# Shaping a minibinder against a DUF2442 protein

The target is a bacterial DUF2442 domain-containing protein, or possibly one domain of it. Its binding site spans an exposed strand and the neighbouring helices and loops.

Target sequence: MLRGQLPTSALAKSVAFDDSMMHVTLIDGRVISVPILWFPLLRDATSEQRKKYEIGGGGISLHWEDIDEDISVAGLMAGADMNSL

Starting minibinder, 93 residues: PSDRERLSELIRRLFRLLREGSEELAMVLYDLRPVIFMEDEATGEYYVEPAGSPEEIRRAVERAERRVEESSLSEEAREVLFEIAEIIRRQLQ

Modelled complex:
């Protein structure tokens, strides 16, 4: 019936950083905000490294090749996959 | 103000406090991970969405409140977090 609306409607279109937070903007206009500290590889990355991300699968994933970080957008929405620690 | 309006103000204050770099505050948000803090980009309003069962969220709120009670967080951060927790509990009803 419905085609992938909740998990797949949580599709990223951009990522921005401030001093302590990562902000993921979804294609439907929602913004998810999480502390950078939750992601040690991003925490230890430079501002330039944080900016060099790729959005995969039409918005399903975020990838930082230079620091080898991968974040599932569905995982951010589920509150569980963020525990890579 | 309504719970919706108050929550939006509280989350905005919380994010301001988080930008100051508090590790303790980031850990409290980690406790609250079954609740997703969202912004509507068009309106700038903040709100919450559940990312767990009501029971998982209740346990998360209790853990977060305990961490706040044992913390060295500022009075403002403590006030904001306790008030957010109260609103989340009401939304679980």
């Amino acid at each position: 019936m419905l085609r992938g609306q909740l998990p797949t409607s949580a599709l990223a279109k951009s990522v921005a950083f401030d001093d302590s937070m990562m902000h993921v903007t979804l294609i439907d206009g929602r913004v998810i905000s999480v502390p950078i500290l939750w992601f040690p590889l991003l925490r230890d990355a430079t501002s330039e490294q944080r900016k060099k991300y790729e959005i995969g699968g039409g918005g399903i994933s975020l990838h930082w090749e230079d620091i080898d970080e991968d974040i599932s957008v569905a995982g951010l929405m589920a509150g569980a996959d963020m525990n890579s620690l | 103000p309504s719970d919706r309006e108050r929550l939006s103000e509280l989350i905005r204050r919380l994010f301001r406090l988080l930008r100051e770099g508090s590790e303790e505050l980031a850990m409290v948000l980690y406790d609250l991970r079954p609740v997703i803090f969202m912004e509507d980009e068009a309106t700038g309003e903040y709100y919450v969405e559940p990312a767990g069962s009501p029971e998982e969220i209740r346990r998360a709120v209790e853990r977060a409140e305990r961490r706040v009670e044992e913390s060295s967080l500022s009075e403002e951060a403590r006030e904001v977090l306790f008030e957010i927790a109260e609103i989340i509990r009401r939304q679980l009803q």

All structures and outcomes here are computed, with no binding measurements behind them. Each trial makes one or more swaps in the working design, the best so far, and is compared with it.

## 1. E41L

The binder's loop residue Glu41 forms a salt bridge with target Lys13 and touches target Gly29 and Val31. Is E41L a predicted improvement or regression?

Result: A regression. Leucine keeps the Gly29 and Val31 contacts, including a backbone hydrogen bond to Gly29, but cannot pair with the lysine. The lost charge is the likely cost.

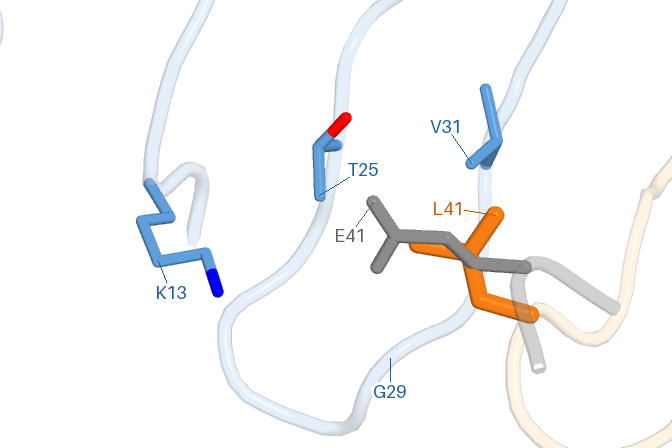
E41L near target Lys13, Gly29 and Val31, with the old side chain gray, the new one orange and target residues blue. Here and below, any dashes link polar atoms that lie close in one sampled model; only those that persist from model to model count as bonds in the text.

## 2. Y30F and I36V

The binder's Tyr30, in its second helix, rests against target Trp38, while its first-strand Ile36 meets target Met77. How would you characterise the modelled effect of Y30F with I36V?

Result: Neutral, so neither is kept. Both contacts survive, suggesting that the tyrosine's hydroxyl and the isoleucine's extra carbon are dispensable.

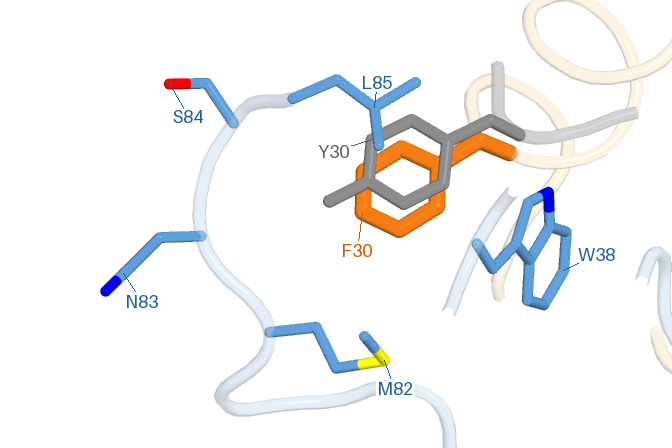
Y30F beside target Trp38 and Met82.

## 3. L29I and I36W

The binder's second-helix Leu29 lies against target Pro35 and Trp38, and its Ile36 against target Met77. Are L29I and I36W together predicted to strengthen or weaken binding?

Result: To weaken it greatly, leaving no reliable bound arrangement. Tryptophan may be too bulky, or isoleucine's branching near the backbone may suit the helix poorly. The trial cannot separate these.

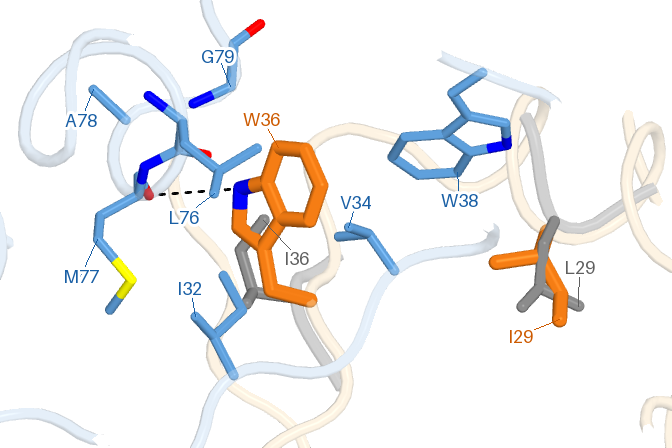
I36W and L29I near target Trp38 and Met77.

## 4. E49P

On the binder's second strand, Glu49 forms a salt bridge with target Arg30. Does the model make E49P an improvement or a regression?

Result: Neither, and the swap is dropped. Proline makes no lasting target contact, but binder Arg33 gains a salt bridge with target Asp81. That may compensate, or the original bridge may matter little.

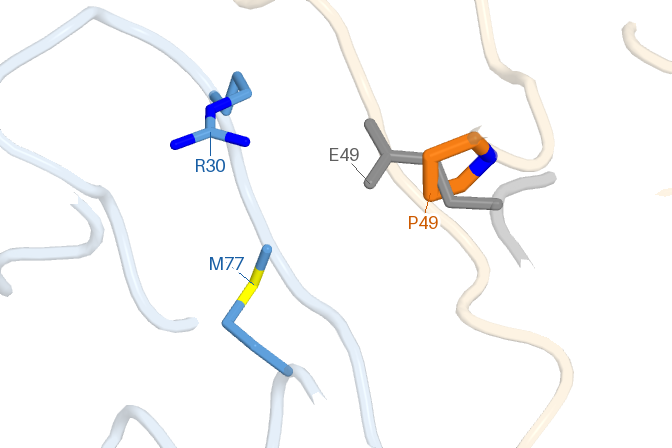
E49P with target Arg30 and Met77.

## 5. L29V and F37Y

The binder's Leu29 contacts target Pro35 and Trp38, while its first-strand Phe37 only grazes target Val31, Ile32 and Ser33. What effect would you expect from L29V with F37Y?

Result: Very unfavourable in the prediction, with no convincing placement of the binder. Valine shortens a hydrophobic contact and tyrosine adds a polar hydroxyl. Either could be responsible.

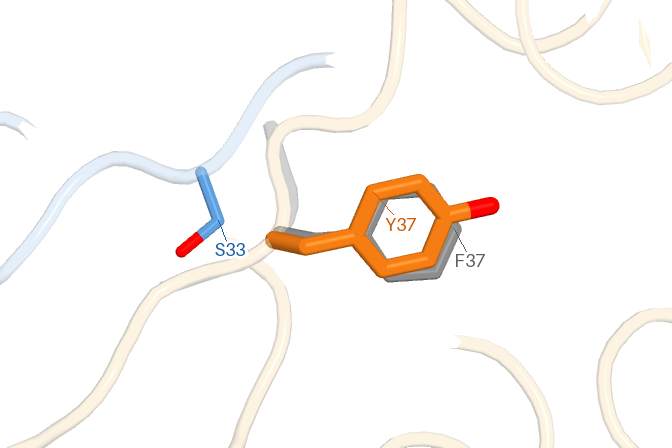
F37Y next to target Ser33.

## 6. Y30N and A51P

The binder's Tyr30 touches target Trp38, and its loop residue Ala51 touches target Ala78. Should Y30N with A51P strengthen or weaken predicted binding?

Result: Weaken it. The binder shifts, its Asn30 meeting target Leu37 instead and its Pro51 meeting target Ala78 and Gly79. Its first helix loses backbone hydrogen bonds to target Ser20. Losing the aromatic ring may contribute, as may the stiffer loop.

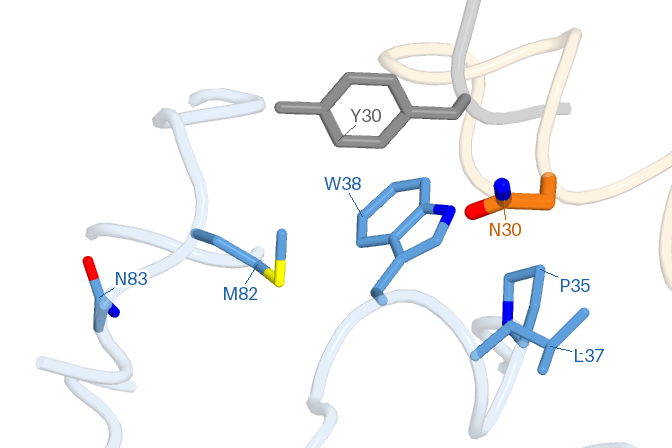
Y30N near target Leu37 and Trp38.

## 7. F37Q

The binder's Phe37 makes only glancing contact with target Val31, Ile32 and Ser33. Is F37Q alone a computed improvement or regression?

Result: A large regression, with no trustworthy complex. Such light contacts do not explain it. Perhaps the nonpolar ring supports the binder's own fold, holding its strand in position.

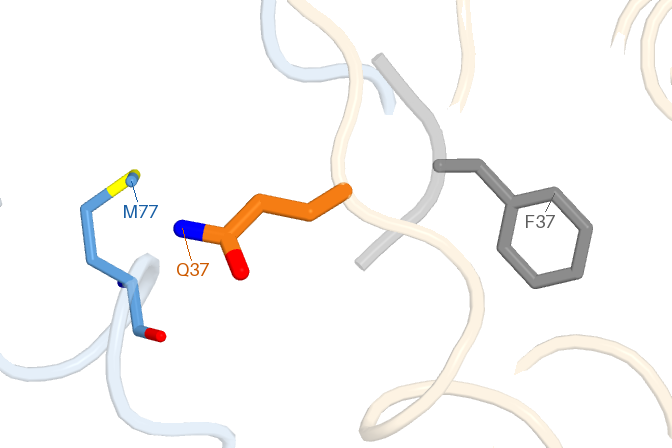
F37Q laid onto the earlier design's pose, with target Met77.

## 8. Y30L and R33T

The binder's Tyr30 leans on target Trp38, and its loop residue Arg33 reaches target Gly79. How do Y30L and R33T together affect modelled binding?

Result: Very unfavourably; the model finds no dependable docking. An aromatic ring and a long, charged side chain vanish together, so either loss could matter.

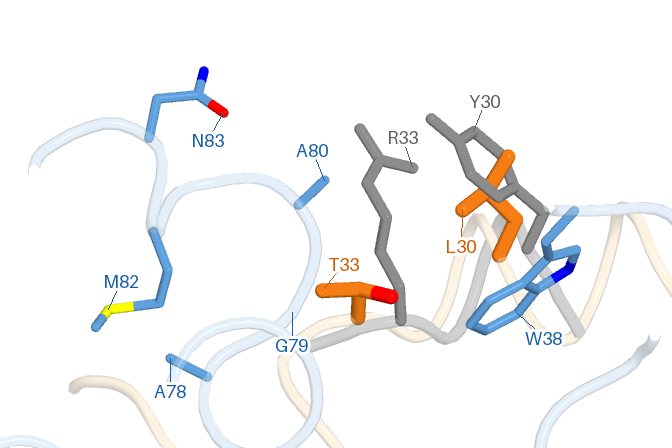
Y30L and R33T near target Trp38 and Gly79.

## 9. E23D and Y30H

In the binder's second helix, Glu23 contacts target Leu37 and Tyr30 contacts target Trp38. Is E23D with Y30H expected to strengthen or weaken binding?

Result: To weaken it. The shorter aspartate scarcely reaches Leu37. Histidine stays against Trp38 and adds a hydrogen bond to target Asp81. Reduced nonpolar contact at either position may outweigh that bond.

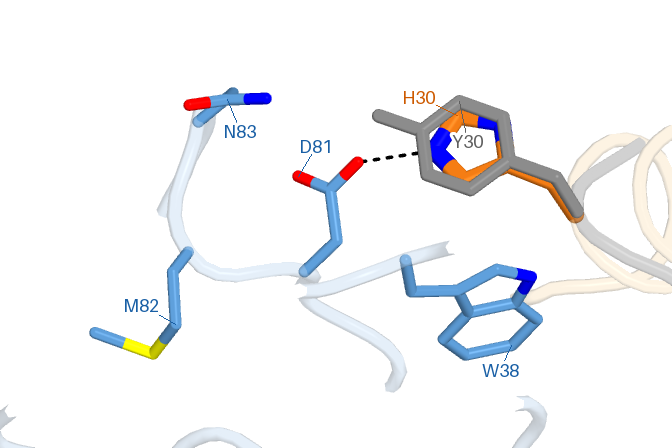
Y30H with target Trp38 and Asp81.

## 10. G21R

The binder's Gly21, in the loop after its first helix, brushes target Ser20. Is G21R an improvement or a regression in predicted binding?

Result: Neither, so glycine stays. Arginine only skims target Asp19 and Ser20, while binder Arg19 loses its hold on target Asp18 and Ser20. This peripheral position seems to offer little.

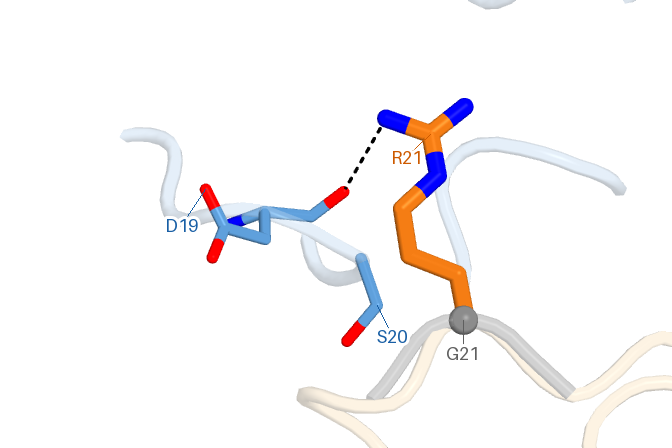
G21R beside target Asp19 and Ser20.

## 11. E39K

The binder's first-strand Glu39 shares a backbone hydrogen bond with target Val31. How would you describe the computed effect of E39K?

Result: Very unfavourable, with no well-defined complex. Lysine can make the same backbone bond, so the contacts do not explain this. Charge reversal may play a part in this particular sequence.

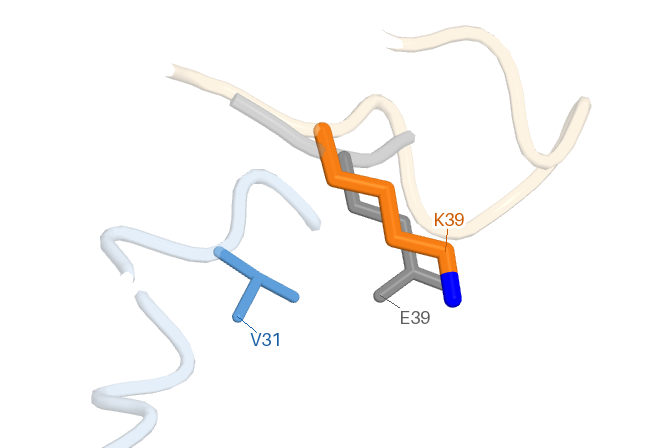
E39K next to target Val31.

## 12. L18I and F37Y

The binder's first-helix Leu18 touches target Met21 and makes a backbone hydrogen bond to target Ser20. Its Phe37 grazes target Val31, Ile32 and Ser33. Will L18I with F37Y strengthen or weaken modelled binding?

Result: Weaken it greatly. Isoleucine keeps Met21 but loses the Ser20 bond, and binder Leu29 leaves target Pro35, although tyrosine bonds backbone to backbone with Ser33. F37Y also features in trial 5, making it a suspect, but it is never tested alone.

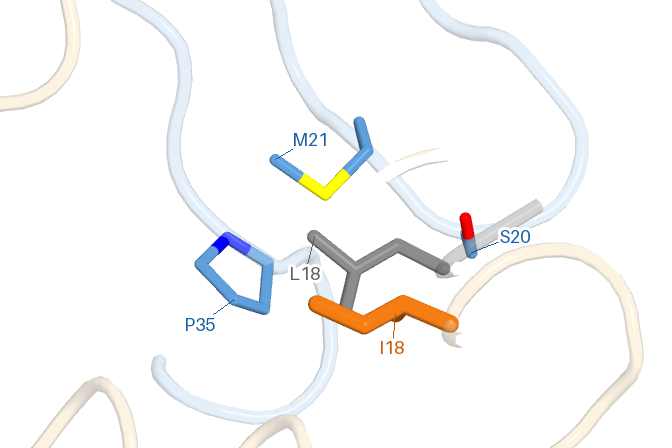
L18I near target Ser20, Met21 and Pro35.

## 13. D40N and G52A

The binder's first-strand Asp40 lightly touches target Gly29, and its loop residue Gly52 has no consistent target contact. Is D40N with G52A a predicted improvement or regression?

Result: An improvement, and both swaps enter the working design. Their own contacts are unchanged and do not explain the gain, though binder Arg33 now meets target Trp38. Removing a negative charge or steadying the loop might help; neither swap can be credited alone.

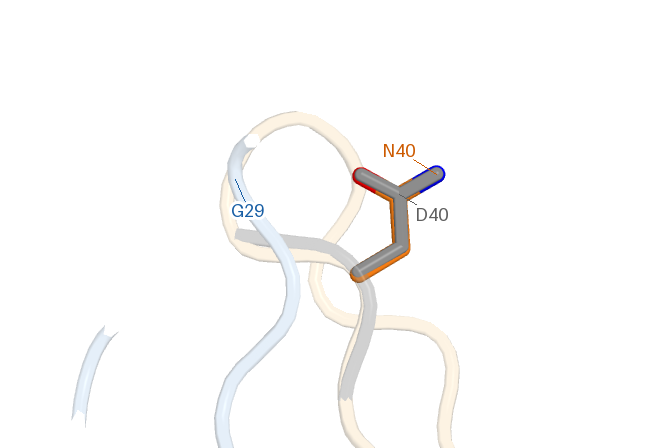
D40N beside target Gly29.

## 14. R33H

The binder's Arg33 now touches target Trp38, Gly79 and Asp81, and hydrogen-bonds to the Gly79 backbone. What is the expected effect of R33H?

Result: Very unfavourable. Histidine retains only the Gly79 contact, without the hydrogen bond. Arginine's reach and positive charge probably suit this loop, with its backbone carbonyls and acidic Asp81.

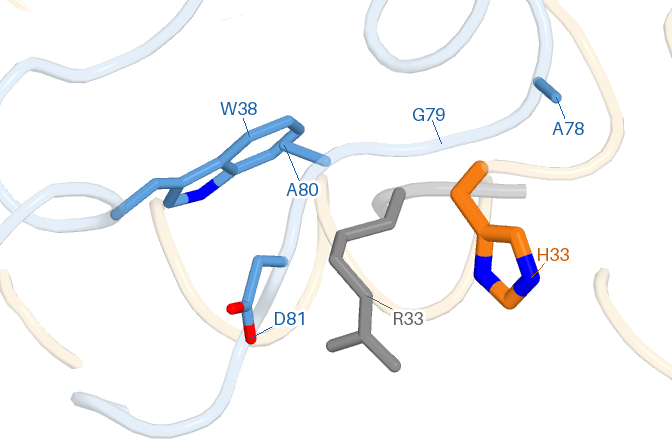
R33H among target Trp38, Gly79 and Asp81.

## 15. M38L

The binder's first-strand Met38 nestles against target Arg30, Ile32 and Met77. Is M38L predicted to strengthen or weaken binding?

Result: To strengthen it, and M38L joins the working design. Leucine keeps Arg30 and Ile32 but gives up Met77. Elsewhere, binder Leu29 meets target Trp38 and binder Ile88 reaches target Leu2, while binder Leu18 loses its bond to target Ser20. The less flexible hydrophobic side chain may seat the binder better.

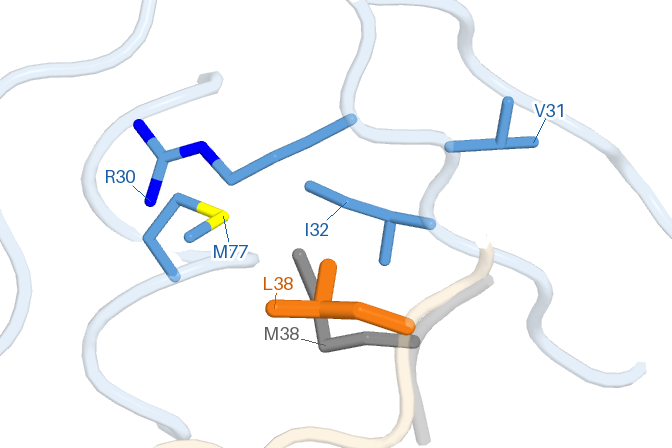
M38L against target Arg30, Ile32 and Met77.

## 16. E39H

The binder's Glu39 still pairs with target Val31 through the backbone. Is E39H a modelled improvement or regression?

Result: A regression. Histidine preserves the bond and adds contact with Val31, and binder Leu92 reaches target Leu2. These gains leave the decline unexplained.

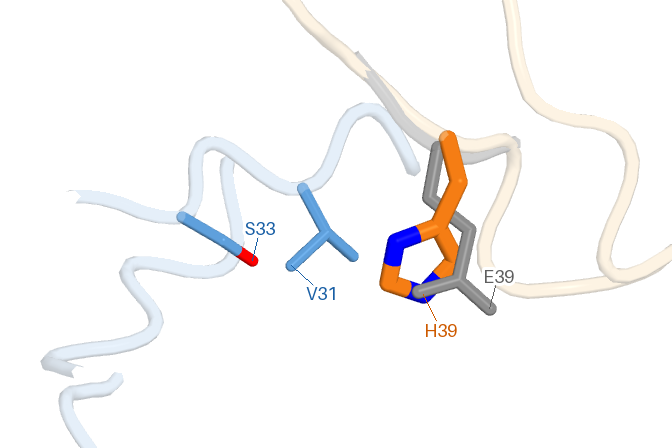
E39H near target Val31 and Ser33.

## 17. I36N and E39K

The binder's Ile36 rests on target Met77, and its Glu39 bonds to the backbone of target Val31. How would you characterise the predicted effect of I36N with E39K?

Result: Neutral, so neither is adopted. Asparagine keeps the Met77 contact and hydrogen-bonds to its backbone, while lysine retains the Val31 bond and lies against that residue. Unlike in trial 11, E39K is tolerated, perhaps thanks to I36N or the swaps adopted since.

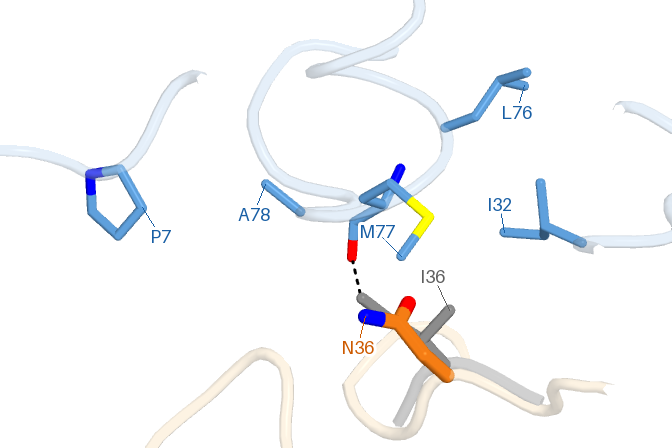
I36N near target Ile32, Met77 and Ala78.

## The overall best design

The best design comes from trial 15 and carries M38L, D40N and G52A. It is predicted to bind far better than the start, with a confidently modelled interface.

Final sequence: PSDRERLSELIRRLFRLLREGSEELAMVLYDLRPVIFLENEATGEYYVEPAASPEEIRRAVERAERRVEESSLSEEAREVLFEIAEIIRRQLQ

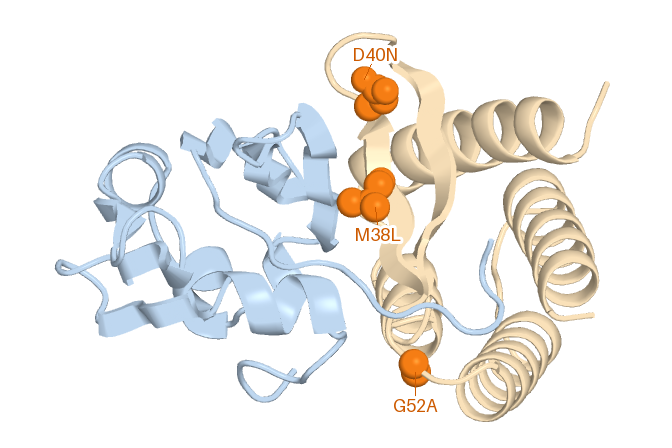
The final complex, with the target pale blue, the binder pale orange and side chains that differ from the start as orange spheres.

## What this target wants

The predictions favor a binder strand paired with the backbone of target Gly29 and Val31. Along it, they favor leucine at binder position 38 against target Arg30 and Ile32, and Asn40 accompanied by Ala52 in a later loop. Binder position 41 appears to need an acid facing target Lys13, whereas the salt bridge from binder Glu49 is expendable.

Around target Pro35, Leu37 and Trp38, the favored binder presents Leu29 and a nonpolar aromatic ring at position 30, although these preferences come from paired swaps. Its long, positive Arg33 reaches the target's Gly79 loop. Binder Phe15 and Leu18 cover target Met21, and Val48, Pro50, Ile88 and Gln91 meet target Leu2. Binder position 36 accepts modestly sized side chains, polar or nonpolar, in the combinations tried.

The predictions argue against shortening binder Arg33 or making binder Phe37 more polar, however little it touches the target. Glutamate remains the safest choice at binder position 39, where the computed cost of lysine depends on the surrounding sequence.